Side-chain replacements in a nanobody against an NTF2-like domain protein

The target is an NTF2-like N-terminal transpeptidase domain-containing protein from Flavobacteriaceae.

Target sequence: MKDKAKAIIEHFLNTWKSNNFTGMYELTQQTWKSKHSKKQFKKLLTIKGSNPSRLKSFKVTEIKEFMPTVYDADIVLMIGGNRKKVTARLVCETEPYKPSVDGEFGVNPISLIKNLY

Starting nanobody, numbered sequentially along the chain: QVQLVESGGGLVQAGGSLRLSCAASGRTLSTYLVGWFRQAPGKEREFVAAIRVSSGTTYYADSVKGRFTISRDNAKNTVYLQMNSLKPEDTAVYYCAAYDLDDEDRAFGDFGYWGQGTQVTVSS

This is the structural model for those sequences.
């Protein structure tokens, strides 16, 4: 579980570094994605101006289980010349609204936004 | 929106049992994930158990698996925590919490509604 969560958050952040916002959207939590568009996702990452923020670098400092199927990743991000500390929540799901240990992890974008501003 | 009231805490000898109740009012729990958390003095609050009320799907911390059972009574809008084979390390204030699975403004499992807590003390 923990290793799977780590792989997904690192993939998500590397995809951000590559400015692949469509790819990032595909790595978001299935439940959240079922109610939100790619355009809405890109808008959440737009801190200032009209374009999504660029990620220069990151370091995942800790990954902890919050409860079965739910993990929290503590991350240091470099965005716009600033160091930001965030906590990203990952949920393992087989489909929208179906948390399961047999599913795939997805990143909840609201958890990420909570600490970026 | 939803109010949660815990009951059933108390003093019990090691090896004993208690049943906690979490009664909800204001809204039905049908779209909610309801959880029990506990906090011992000087420690961080930790997850104990949760139930997705609509499906009955349950989740347990490893430390309580096989000893604790979470359940629901939809007619009474109430969630229970049956605690068996209690140990002194189970001593804590137990909190009921709820997360609306339909809440778009919160991350999954970011519990927004909390009861006042009920004390459980397990003597050796």
């Amino acid at each position: 579980m923990k290793d799977k969560a780590k792989a997904i958050i690192e993939h998500f952040l590397n995809t951000w570094k590559s400015n692949n916002f469509t790819g990032m959207y595909e790595l978001t939590q299935q439940t959240w994605k079922s109610k939100h568009s790619k355009k809405q996702f890109k808008k959440l990452l737009t801190i200032k101006g009209s374009n999504p923020s660029r990620l220069k670098s990151f370091k995942v400092t800790e990954i902890k289980e919050f409860m079965p199927t739910v993990y929290d990743a503590d991350i240091v991000l470099m965005i716009g010349g600033n160091r930001k500390k965030v906590t990203a929540r990952l949920v393992c799901e087989t489909e929208p609204y179906k948390p399961s240990v047999d599913g795939e992890f997805g990143v909840n974008p609201i958890s990420l936004i909570k600490n970026l501003y | 929106q939803v109010q949660l009231v815990e009951s059933g805490g108390g003093l019990v000898q090691a090896g004993g049992s208690l049943r906690l109740s979490c009664a909800a009012s204001g809204r039905t729990l049908s779209t909610y994930l309801v959880g029990w958390f506990r906090q011992a003095p000087g420690k961080e609050r930790e997850f104990v158990a949760a139930i997705r009320v609509s499906s009955g799907t349950t989740y347990y911390a490893d430390s309580v698996k096989g000893r604790f059972t979470i359940s629901r009574d939809n007619a009474k809008n109430t969630v229970y925590l049956q605690m068996n084979s209690l140990k002194p390390e189970d001593t804590a204030v137990y909190y009921c919490a709820a997360y609306d699975l339909d809440d778009e403004d919160r991350a999954f499992g970011d519990f927004g509604y909390w009861g006042q807590g009920t004390q459980v003390t397990v003597s050796s």

All structures here are predicted, and every verdict on binding is computed from their interfaces rather than measured.

Step 1. Introduced into the starting design, our first baseline, D102E produces no net change in predicted binding. This CDR3 aspartate only grazes target K35, and the longer glutamate does no more with the same charge. D102 stays.

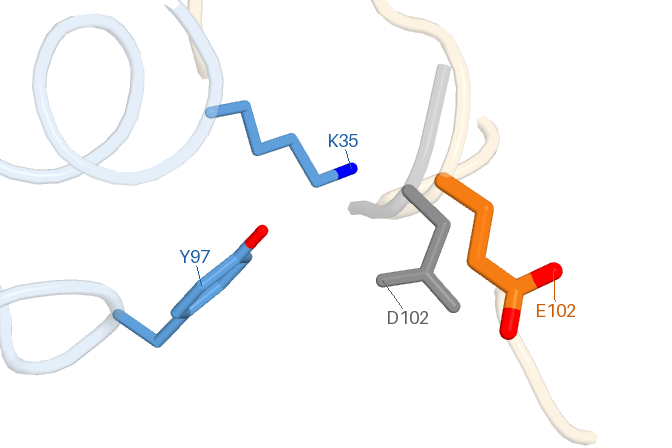
D102E beside target K35 and Y97, with the old side chain gray, the new one orange and target residues blue. Here and below, any dashes link polar atoms that lie close in one sampled model; some don't hold up in repeat predictions, and the text doesn't count them.

Step 2. The L101H variant is expected to bind on par with the baseline. The CDR3 leucine brushes target Y97, while histidine finds no lasting partner. So light a contact seems to cost little when it goes, and we keep L101.

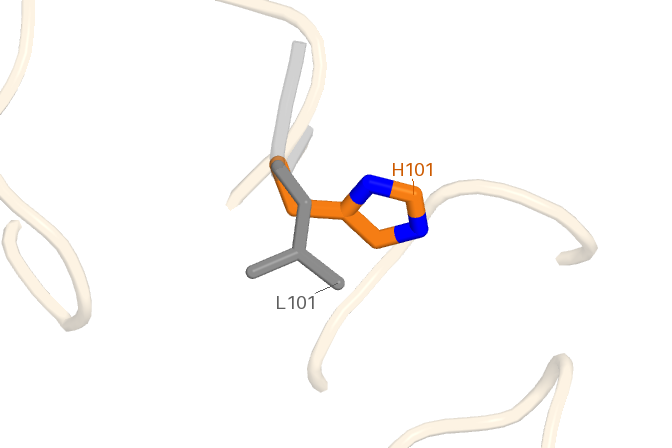
L101H, with no target residue near enough to draw.

Step 3. With Y59Q, predicted binding improves. The CDR2 tyrosine lies against target M67 and P68. Glutamine sits against P68 and T69 in a target loop and hydrogen-bonds to both the backbone and side chain of T69. Those bonds probably outweigh the contacts lost elsewhere, binder L33 with target M67 and binder A107 with target N108. Q59 joins the baseline.

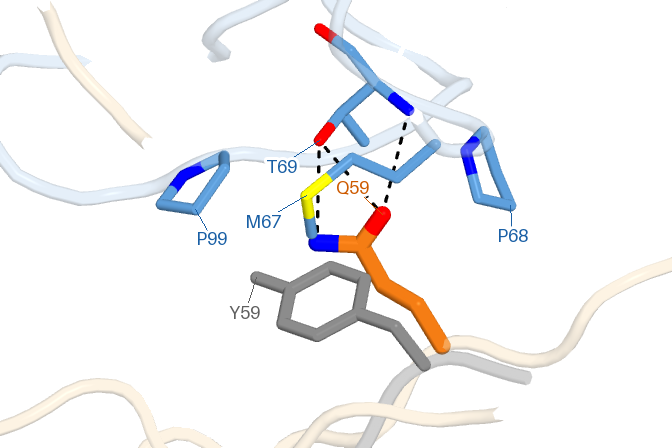
Y59Q among target M67, P68, T69 and P99.

Step 4. With R52I, the binder ranks far above the baseline in predicted binding. The CDR2 arginine leans on target Y97 and hydrogen-bonds to its backbone. Isoleucine rests on target P99 instead, and binder E104 gains a hydrogen bond to target H36. I infer that a compact hydrophobic group suits the proline ring better than a long, charged one. I52 is carried forward.

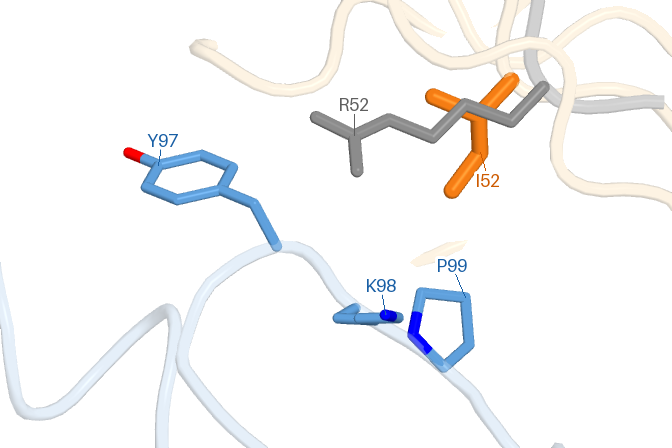
R52I beside target Y97, K98 and P99.

Step 5. Introduced into the baseline, D105E leaves computed binding about the same. The CDR3 aspartate skims target I110 and K114, and glutamate skims only I110. The extra reach yields no salt bridge to the lysine, and D105 remains.

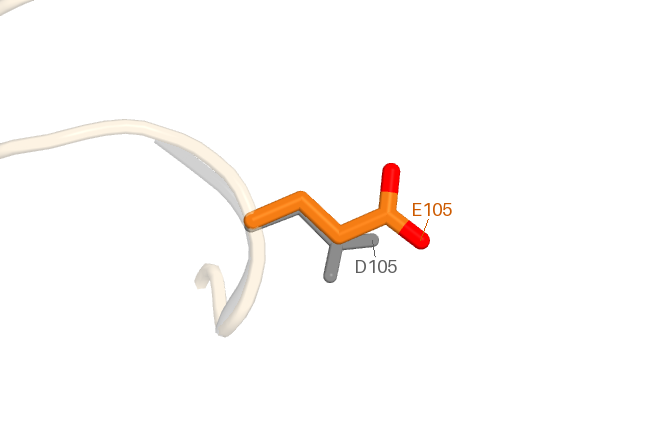
D105E, with no target residue within drawing distance.

Step 6. The D105N variant is predicted to bind about as well as the baseline. Faint contacts with target I110 and K114 give way to a hydrogen bond from the residue's own backbone to K114. The charge at 105 therefore looks dispensable, but the baseline is unchanged.

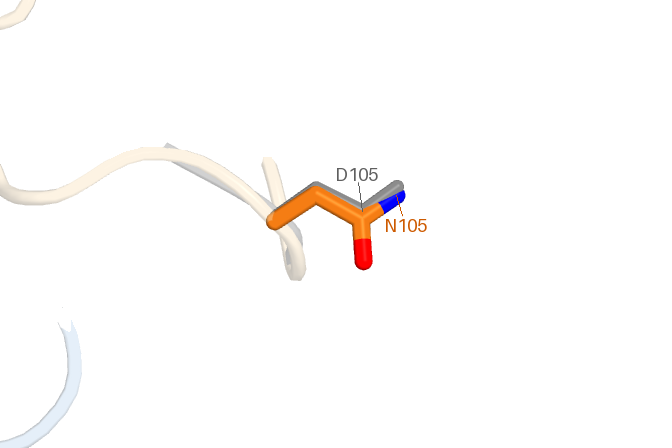
D105N, with no target residue close enough to appear.

Step 7. As for L33N, modelled binding suffers badly. Leucine and asparagine both make only glancing contact with target M67 from CDR1, so direct contacts explain little. Binder F108 does lose its contact with target Q29, which suggests that the leucine helps position CDR3 in a way a small polar amide cannot. L33 stays.

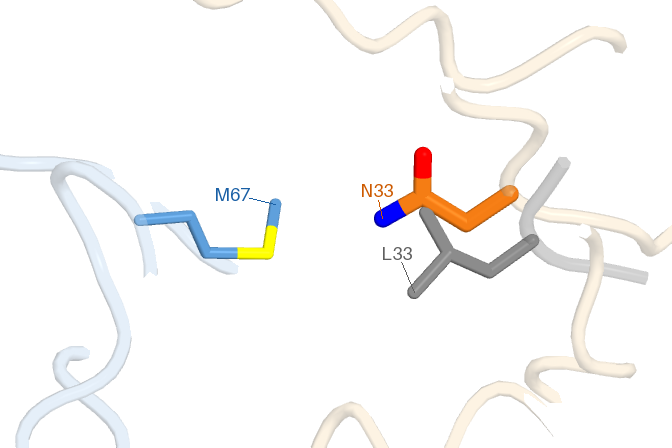
L33N next to target M67.

Step 8. With F108D, the binder falls far below the baseline in predicted binding. The CDR3 phenylalanine nestles against target Q29, V70 and V91, its backbone hydrogen-bonded to target R89. Aspartate holds none of these, plausibly because a charge is costly beside the valines. The pose shifts: binder L33 and F37 meet target M67 and binder Y99 meets R89, while binder Q59 loses M67 and its hydrogen bonds to target T69. We keep F108.

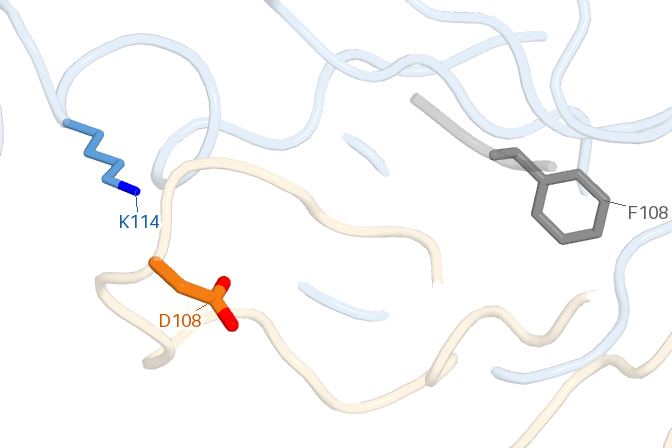
F108D with target K114, the old binder laid onto the new pose.

Step 9. Introduced into the baseline, L33I produces a loss in predicted binding. Leucine's light touch on target M67 disappears, as does binder Q59's contact with that methionine. Isoleucine is just as greasy but branches closer to the backbone, so shape apparently matters here as well as hydrophobicity. L33 is retained.

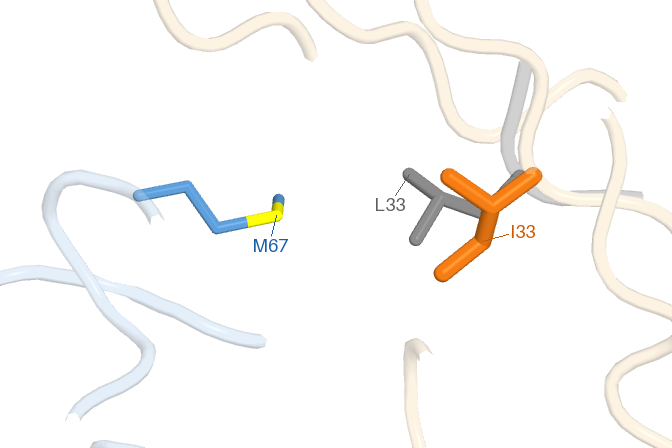
L33I next to target M67.

Step 10. The A107W variant is expected to bind much more weakly than the baseline. The CDR3 alanine sits against S111 in a target helix, whereas tryptophan spreads over target R89, I110, S111 and K114. The added contacts alone do not explain the loss. My guess is that the ring crowds R89 and K114, which the neighbouring binder residues use as polar partners. A107 stays.

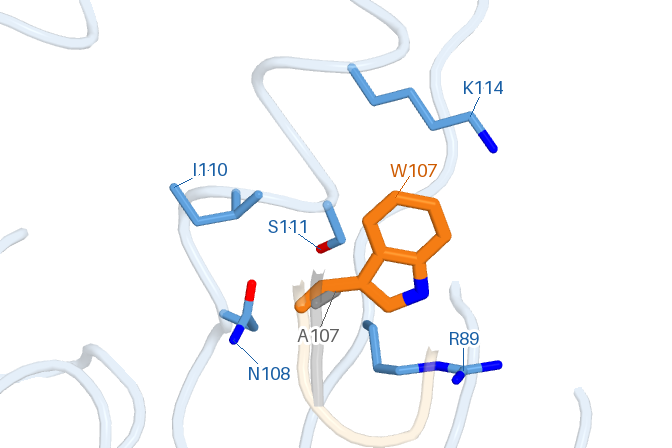
A107W among target R89, N108, I110, S111 and K114.

Step 11. With G109D, predicted binding suffers severely. The backbone of this CDR3 glycine hydrogen-bonds to target R89. The variant cannot be placed reliably on the target, so there are no new contacts to interpret. Glycine may allow a backbone shape or close approach that aspartate cannot, and it is kept.

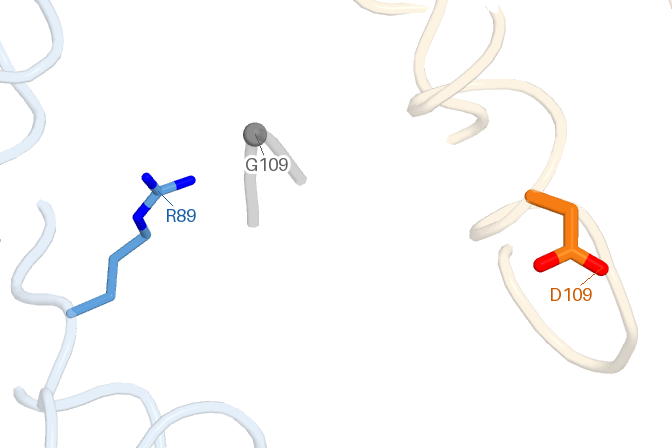
G109D near target R89, the variant laid onto the earlier design's pose.

Step 12. With I52W, the binder ranks below the baseline in computed binding. Tryptophan retains isoleucine's contact with target P99 and adds target M67, but binder Q59 loses M67 and binder L101 comes off target Y97. The bulky ring seems to gain ground at its neighbours' expense. I52 remains.

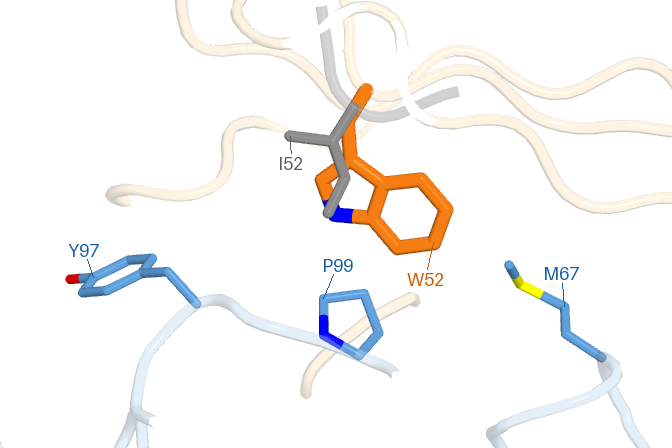
I52W beside target M67, Y97 and P99.

Step 13. Introduced into the baseline, F108L produces a large loss in predicted binding. Leucine keeps target V70, V91 and the backbone hydrogen bond to R89, trading Q29 for P99. Binder A107 also moves from target S111 to R89 and N108. With so much preserved, the size of the loss suggests that this site wants a broad aromatic face, beyond simple hydrophobicity. The replacement is dropped.

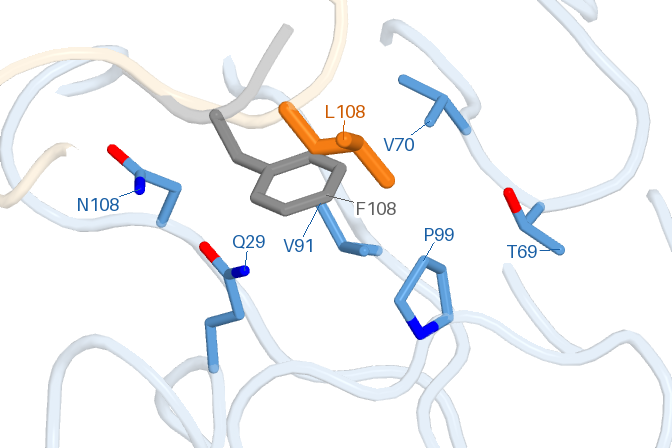
F108L among target Q29, T69, V70, V91, P99 and N108.

Step 14. The R106K variant is predicted to bind on par with the baseline. Either positively charged side chain at this CDR3 position just brushes target I110, consistent with a peripheral role. We keep R106.

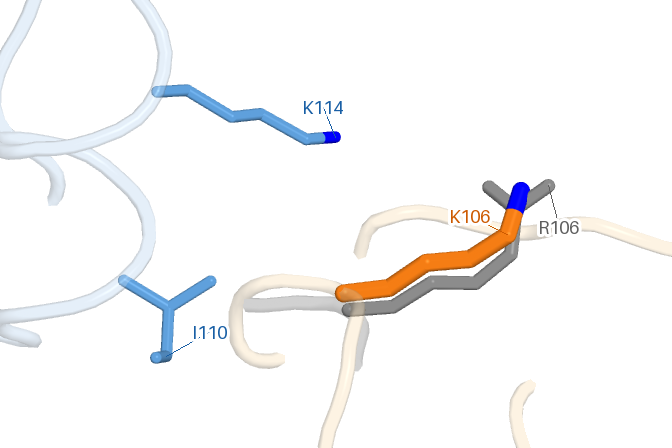
R106K near target I110 and K114.

Step 15. As for F108W, modelled binding improves. Tryptophan preserves the contacts with target Q29 and V91 and the backbone hydrogen bond to R89, gives up V70, and reaches T31, Y97 and P99. The larger aromatic ring probably fills this largely nonpolar site more completely, which fits the losses with leucine and aspartate. W108 enters the baseline.

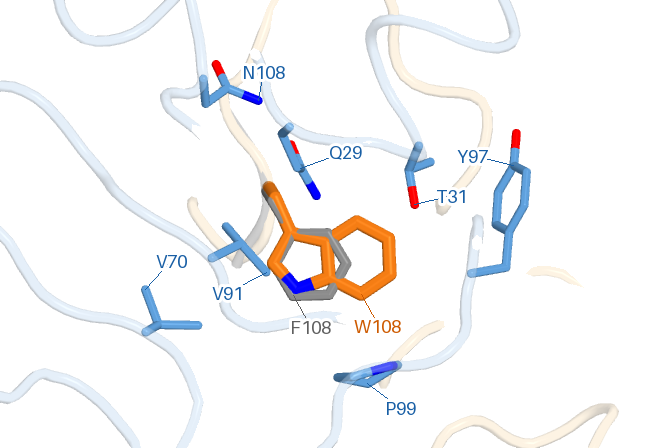
F108W among target Q29, T31, V70, V91, Y97, P99 and N108.

Step 16. With D110Q, the binder ranks far below the baseline in predicted binding. The CDR3 aspartate forms a salt bridge with K114 on a target helix. Neutral glutamine loses it and merely grazes target R89, while binder Q59 slips off target M67. The missing charge pair is the likeliest cause, and D110 stays.

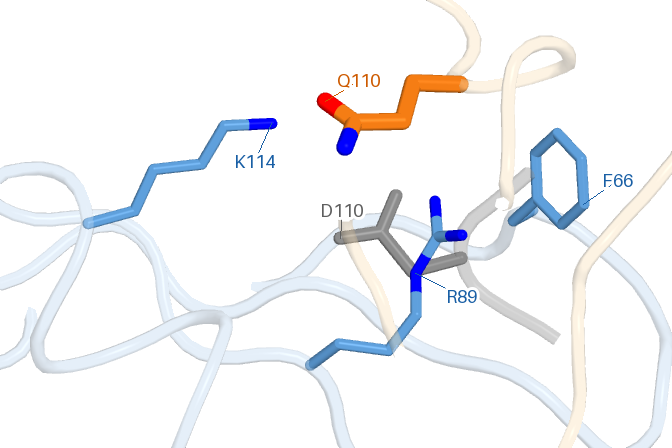
D110Q with target F66, R89 and K114, the old binder laid onto the new pose.

Step 17. Introduced into the baseline, D110G produces a large loss in computed binding. The salt bridge gives way to faint contacts with target R89 and K114, and the nanobody shifts. Binder L33 and F37 settle on target M67 and binder A97 on target F66, while binder Q59 loses M67 and its hydrogen bonds to target T69. Since both neutral replacements fare badly, the carboxylate appears to be what counts. D110 is retained.

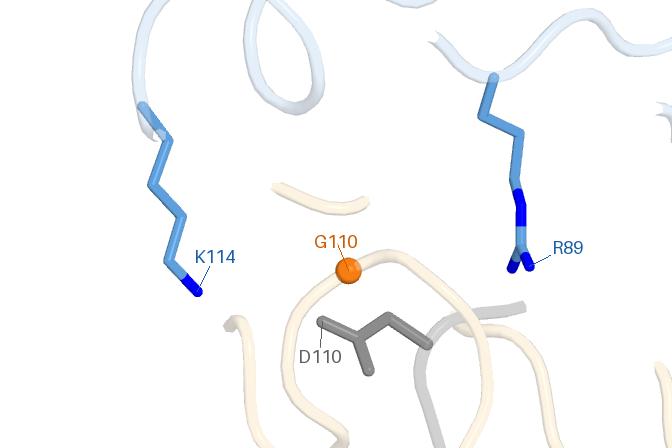
D110G beside target R89 and K114.

Step 18. The D102S variant is expected to bind about as well as the baseline. Aspartate lightly touches target K35 and Y97, serine has no steady partner, and the backbone of binder L101 loses its hydrogen bond to K35. These interactions appear to contribute little, and the baseline stands.

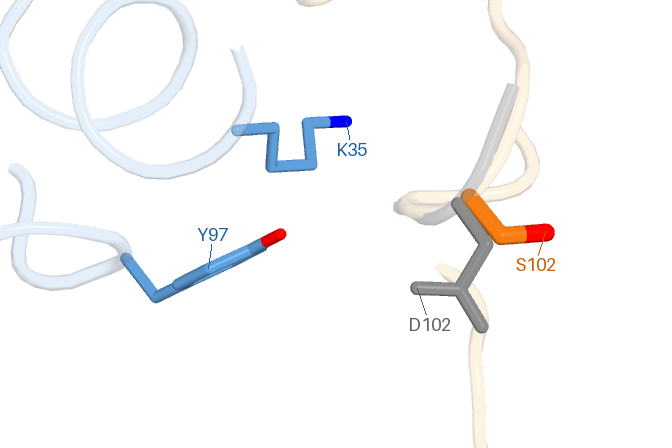
D102S near target K35 and Y97.

The best design is the one from step 15, carrying R52I, Y59Q and F108W, and its predicted binding is far better than that of the starting nanobody.

Final sequence: QVQLVESGGGLVQAGGSLRLSCAASGRTLSTYLVGWFRQAPGKEREFVAAIIVSSGTTQYADSVKGRFTISRDNAKNTVYLQMNSLKPEDTAVYYCAAYDLDDEDRAWGDFGYWGQGTQVTVSS

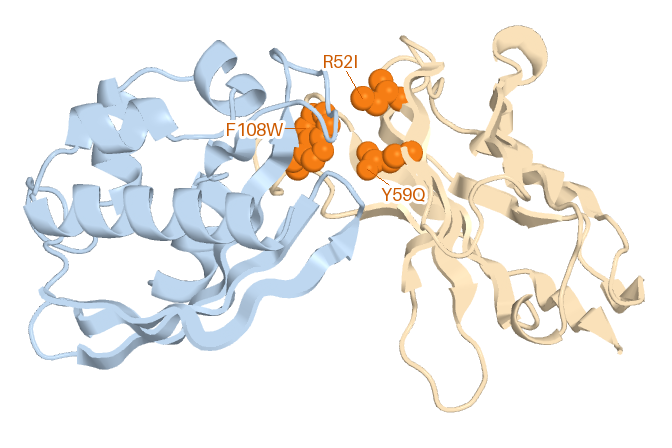
The final complex, with the target pale blue, the binder pale orange and the side chains changed by R52I, Y59Q and F108W as orange spheres.

The predictions favor an interface built around binder residues 107 to 110 in CDR3. Position 108 wants a large aromatic, with tryptophan the best tried, against target Q29, T31, V91, Y97 and P99. Around it they favor a small alanine at 107, glycine at 109, backbone hydrogen bonds from 108 and 109 to target R89, and aspartate at 110 to pair with target K114.

In CDR2 they favor a medium-sized hydrophobic side chain at 52 against target P99, and glutamine at 59 to hydrogen-bond with target T69. Leucine is preferred at binder position 33 despite its scant direct contact. Binder F37, F47 and F111 cover target F66, M67 and P68, though they are untested.

The changes to avoid are a charged or aliphatic residue at 108, tryptophan's bulk at 52 or 107, aspartate at 109, asparagine or isoleucine at 33, and loss of the charge at 110. The replacements tried at binder positions 101, 102, 105 and 106 make little predicted difference, and touching more of the target is not by itself a sign of a better design.